Researcher: The target is a DUF4145 domain-containing protein from Pseudomonadota: MSLKPFDSLLEPDPRFADLYVIEQDVARRMTLRDHHAGIVDVGLKGAAPVEVQKAFDRARSIMLYAFFDYDLFVVGEIQAFGAFELALKFRLSGHGGDARGTLRNLVDRARKTGALPPMVEGSMLMADPVEALIALRNGLSHGSAEIHSPGMALKILAACADWIYLLFPSRPE

The starting binder is a nanobody: EVQLVESGGGLVQAGESLRLSCAASGSISSLSVDGWYRQPPGKQREGVAAIVFGDKTDYAESVKGRFAISKANAKNTVYLQMNSLRPEDTAVYYCKVSQRPTEYWGQGTQVTVSS

Where do they meet?

Modeller: On a largely helical, hydrophobic surface. Binder Phe53 lies against target Met152, Lys155, Ile156 and Ala159, binder Val52 and Asp58 meet target Met126, and binder Arg100 reaches target Asp162, Trp163 and Leu166. Numbering is sequential along each chain, with no antibody scheme; here, every residue numbered above 115 is the target's and the rest are the binder's. All structures and outcomes are computed, not measured.

Researcher: Is the interaction likely to be reinforced by L31D+D58M+E103Y?

Modeller: No, likely badly undermined. Leu31 originally contacts target Lys155 and Ala158, Asp58 meets Met124 and Met126, and Glu103 touches Val120 near the like-charged Asp128. The candidate cannot be placed reliably, so no single replacement takes the blame.

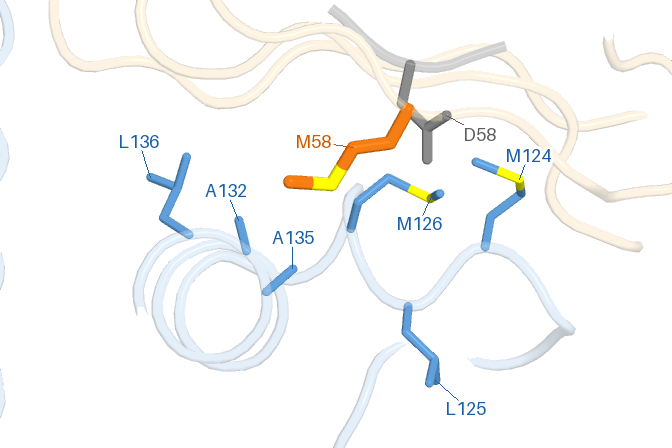
D58M, with the old side chain gray, the new one orange, and target residues including Met124 and Met126 blue. Throughout, dashed lines are the polar contacts of just the one model drawn; only those that persist from model to model count as bonds in the text.

Researcher: Does L31I+F53I give better affinity than the starting design?

Modeller: No, far poorer predicted affinity. Both positions stay hydrophobic, but no dependable binding arrangement emerges. Isoleucine branches close to the backbone and may fit poorly against the target helix carrying Lys155, though the two effects cannot be separated.

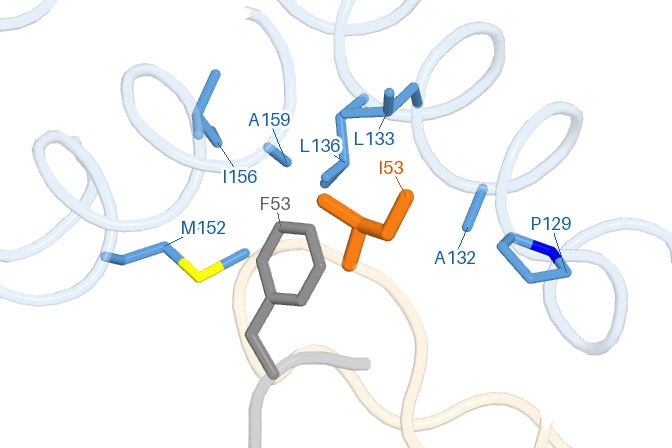
F53I laid onto the earlier design's pose, near target Leu136, Met152 and Ile156.

Researcher: Does the nanobody bind better with F53Q?

Modeller: No, it is predicted to bind far worse. Phe53 supplies nonpolar packing and a backbone hydrogen bond to target Lys155. With glutamine the binder's placement becomes uncertain, which suggests that a polar amide serves this greasy patch poorly.

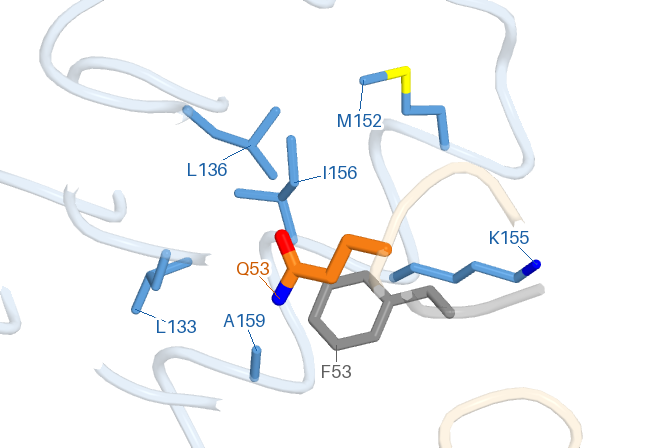
F53Q beside target Met152, Lys155, Ile156 and Ala159.

Researcher: Does the D55T variant bind more tightly?

Modeller: No; modelled binding is much weaker. Asp55 rests against target Met152, whereas threonine only grazes it. That small contact change does not explain so large a drop.

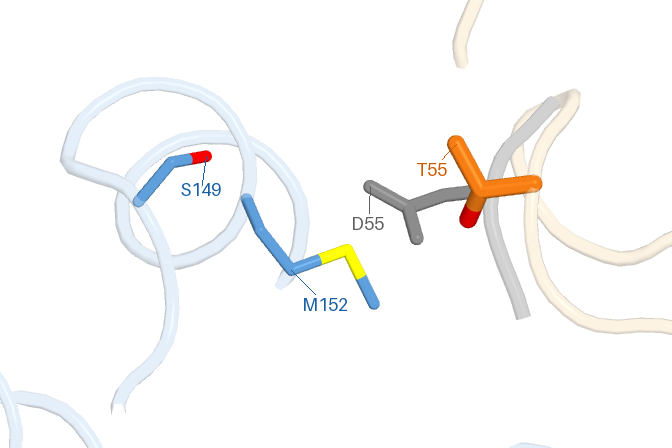
D55T near target Ser149 and Met152.

Researcher: Can Y59F+R100G be regarded as beneficial?

Modeller: Yes, it is predicted to be beneficial, and this candidate becomes the template, the best design so far on which replacements are made. Position 59 skims target Met124 either way. Glycine gives up Arg100's packing and its hydrogen bond to the backbone of target Asp162. The binder shifts: Leu31 gains Met152 and Ile156, and Phe53 moves to Ala132, Leu133 and Leu136. Removing a bulky side chain may permit better seating, but neither replacement is tested alone.

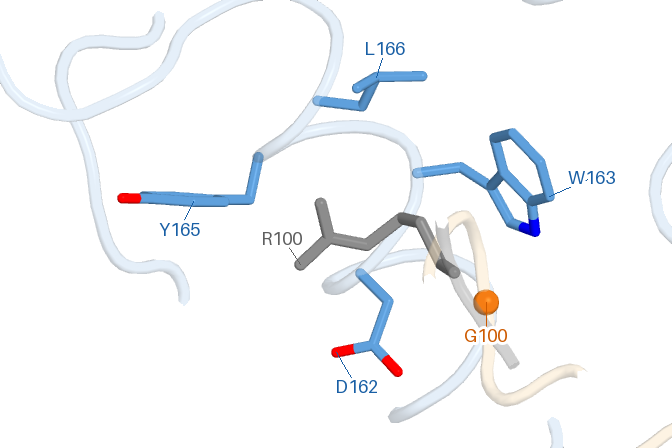
R100G beside target Asp162, Trp163 and Leu166.

Researcher: Is F53Y+S98L likely to reinforce the interaction?

Modeller: No, it likely undermines it severely. The binder shifts again, with Tyr53 back on target Met152, Lys155 and Ala159, and Leu31 losing Met152 and Ile156. Leu98 contacts Pro129 as serine does. Tyrosine's hydroxyl may be unwelcome in the nonpolar patch around Leu133, although Leu98 could contribute.

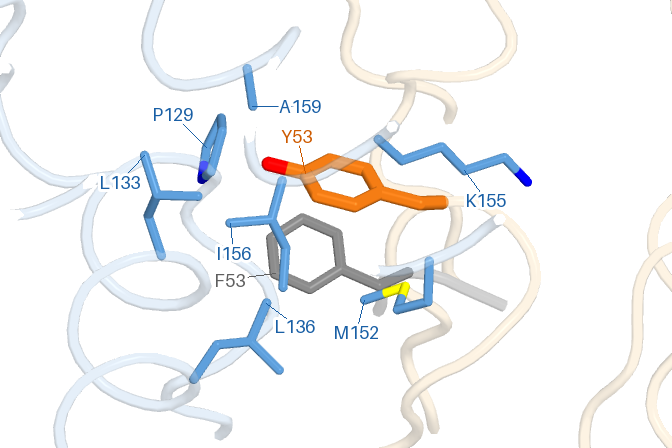
F53Y among target Leu133, Leu136, Met152 and Lys155.

Researcher: Does L31I+V52D+F59Y give better affinity than the template has?

Modeller: No, poorer computed affinity. Ile31 keeps leucine's partners and adds target Ala159, while Tyr59 stays peripheral. Asp52 retains Met126 but loses valine's contact with Ala132. Placing a charge against that hydrophobic surface is a plausible cost, though it is not isolated here.

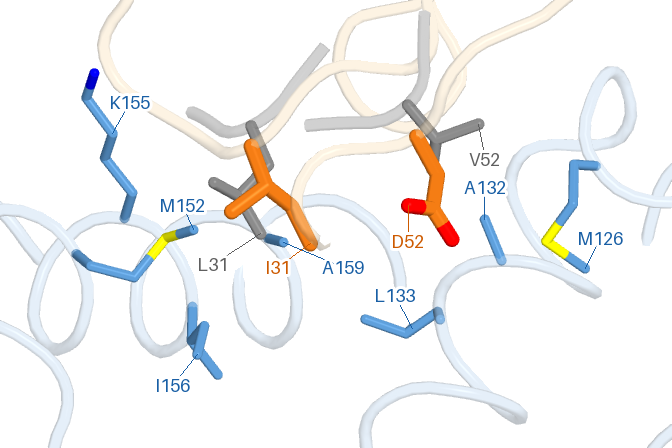
L31I and V52D with target Met126, Ala132, Met152 and Ile156.

Researcher: Does it bind better with S30N?

Modeller: No, worse in the prediction. Ser30 sits against target Ala158 and Ala159 and hydrogen-bonds to Asp162. Asparagine keeps only Ala158, and neighbouring Leu31 loses its packing as Phe53 moves onto that helix. The larger side chain may be hard to accommodate there.

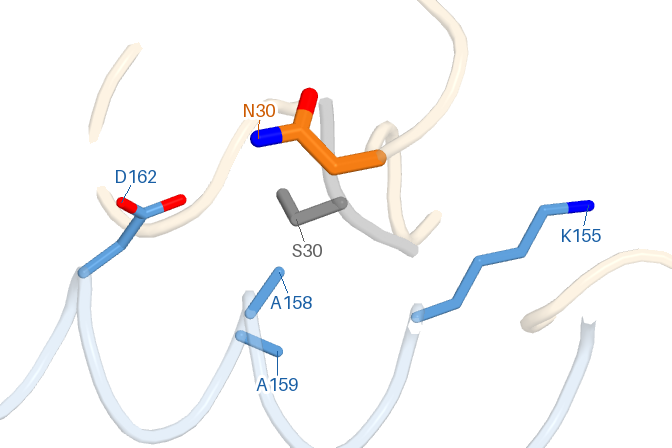
S30N beside target Ala158, Ala159 and Asp162.

Researcher: Is S29Y+V33S+P101L beneficial for engaging the target?

Modeller: No, it is expected to be highly detrimental. In the template, Ser29 hardly reaches target Ala158, Val33 contacts Ala127 and Pro129, and Pro101 lies against Asp162, Trp163 and Leu166. Losing valine's nonpolar surface or proline's rigidity could matter, but the candidate has no trustworthy pose to settle it.

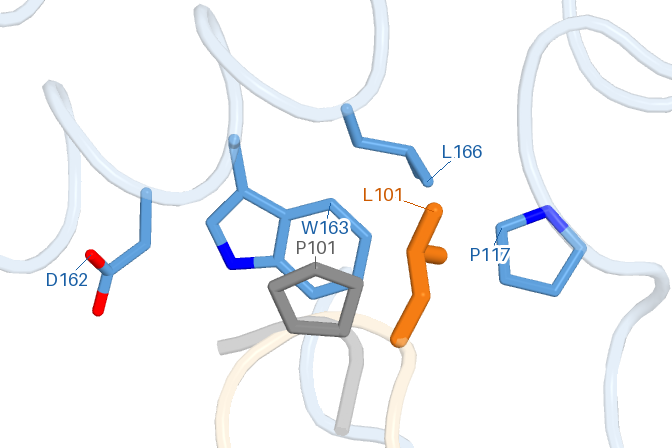
P101L laid onto the earlier design's pose, near target Asp162, Trp163 and Leu166.

Researcher: Does the F53M+G100I variant bind more tightly than the template?

Modeller: No; predicted binding is far weaker. Met53 leaves phenylalanine's patch for target Met152, Lys155 and Ile156, which Leu31 loses. Ile100 packs against Trp163, where glycine makes only marginal contact. The added bulk or methionine's flexibility might hurt; the contacts do not say which.

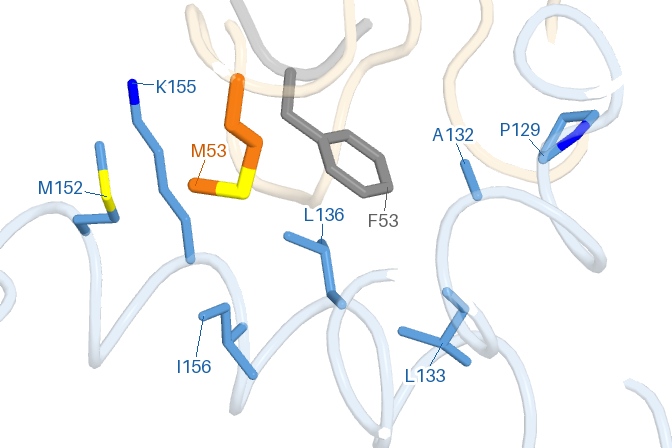
F53M among target Ala132, Leu136, Met152 and Ile156.

Researcher: Is the interaction likely to be reinforced by S30G?

Modeller: Yes, likely reinforced, and Gly30 joins the template. It merely brushes target Lys155, giving up serine's packing and hydrogen bond to Asp162, while Val33 loses Pro129. These losses do not explain the gain. Taken with the asparagine result, it suggests that smallness or backbone freedom matters more here than the hydrogen bond.

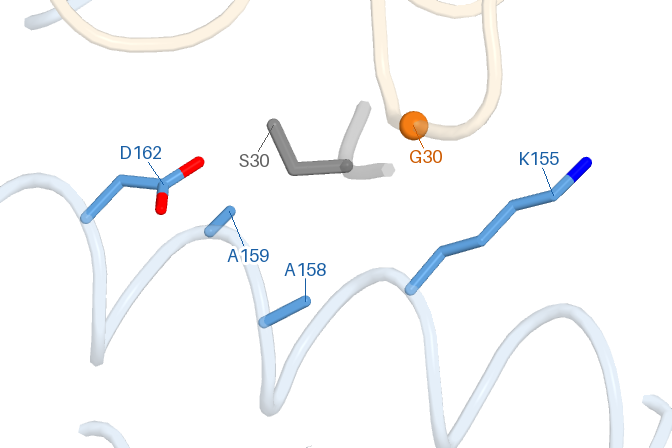
S30G near target Lys155, Ala158 and Asp162.

Researcher: Does S32V+V52T+S98Y give better affinity?

Modeller: No, about equal predicted affinity, so the template stands. Val32 reaches target Leu136, where serine has no steady partner. Thr52, similar in shape to valine, keeps Met126 and Ala132, and Tyr98 keeps Pro129. Val33 gains Pro129 and Ala132 while Leu31 loses its packing, so gains and losses may cancel.

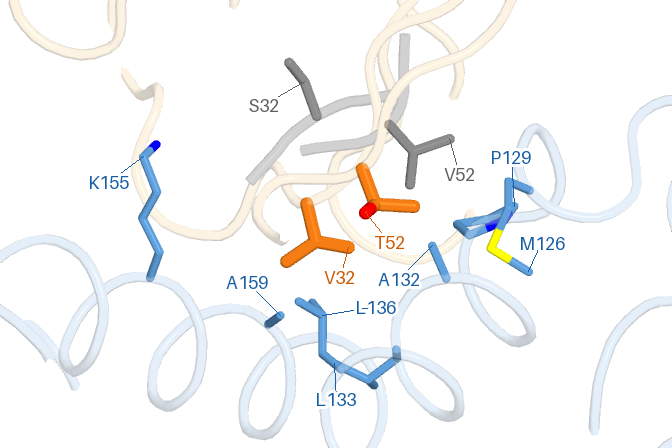
V52T and S32V with target Met126, Ala132 and Leu136.

Researcher: Does the nanobody bind better with V33S+D58P?

Modeller: No, it is modelled as worse. Ser33 loses valine's contact with target Ala127. Pro58 still touches Met126 but lacks aspartate's hydrogen bond to its backbone and the contact with Met124. Binder Ala50 and Val52 also lose packing. Either replacement could loosen this side of the interface.

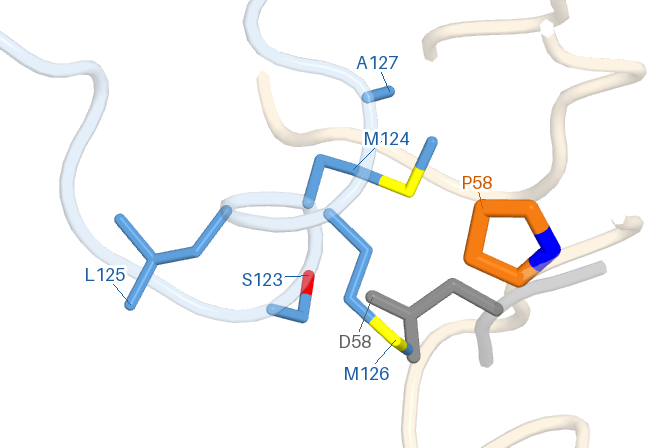
D58P beside target Met124, Leu125 and Met126.

Researcher: Does the F53L variant bind more tightly?

Modeller: No; computed binding is weaker. Leucine keeps target Leu136 but trades Ala132 and Leu133 for Met152 and Lys155, and Leu31 rearranges. In this setting, the smaller side chain may leave the ring's former patch poorly covered.

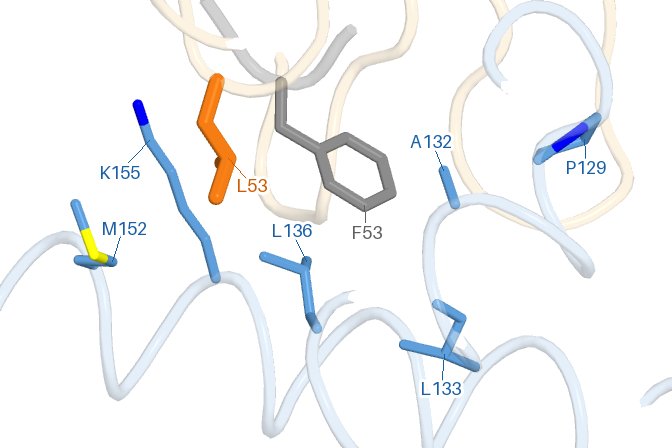
F53L among target Ala132, Leu133, Leu136 and Met152.

Researcher: Can S32V+V52T+F53L be regarded as beneficial?

Modeller: Yes, it is predicted to be beneficial, and all three enter the template. Val32 gains target Leu136, Thr52 holds Met126 and Ala132, and Leu53 spans Leu136, Met152, Lys155 and Ile156, taking the last three over from Leu31. Val33 picks up Pro129 and Ala132. Since F53L alone is worse, its value depends on one or both companions, perhaps because Val32 and Val33 now cover surface that the ring vacates.

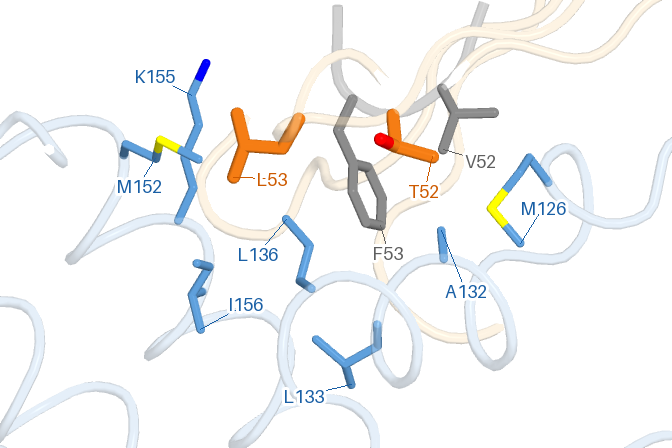
F53L and V52T with target Met126, Leu136, Met152 and Ile156.

Researcher: Which design is best overall?

Modeller: The one carrying S30G+S32V+V52T+F53L+Y59F+R100G, which has a confidently modelled interface and is predicted to bind far better than the start: EVQLVESGGGLVQAGESLRLSCAASGSISGLVVDGWYRQPPGKQREGVAAITLGDKTDFAESVKGRFAISKANAKNTVYLQMNSLRPEDTAVYYCKVSQGPTEYWGQGTQVTVSS

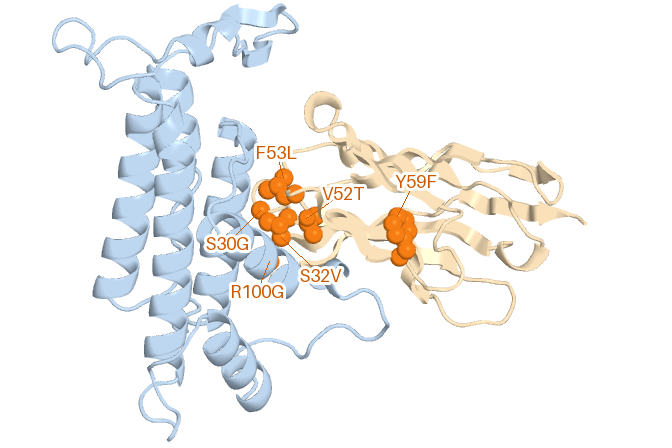
The whole final complex, target pale blue and binder pale orange, with side chains that differ from the start as orange spheres.

Researcher: What does this target want from a binder?

Modeller: The predictions favor closely fitted nonpolar side chains at the centre: binder Val32 on target Leu136, Val33 on Pro129 and Ala132, and Leu53 between Leu136 and the Met152 helix. Leucine is favored at 53 only alongside Val32 and Thr52; without them, phenylalanine does better.

Around that centre, the favored design has compact Ala50 and Thr52 against target Ala127 and Met126 respectively, Asp58 hydrogen-bonding to the backbone of Leu125 and Met126, Ser98 on Pro129, and Pro101 against Trp163 and Leu166. Glycine is preferred at binder position 30 and, with less certain credit, at 100.

The predictions disfavor glutamine at 53, asparagine at 30 and threonine at 55. Aspartate at 31 or 52, serine at 33, and replacing Asp58 or Pro101 also look risky, though that evidence comes only from combined replacements.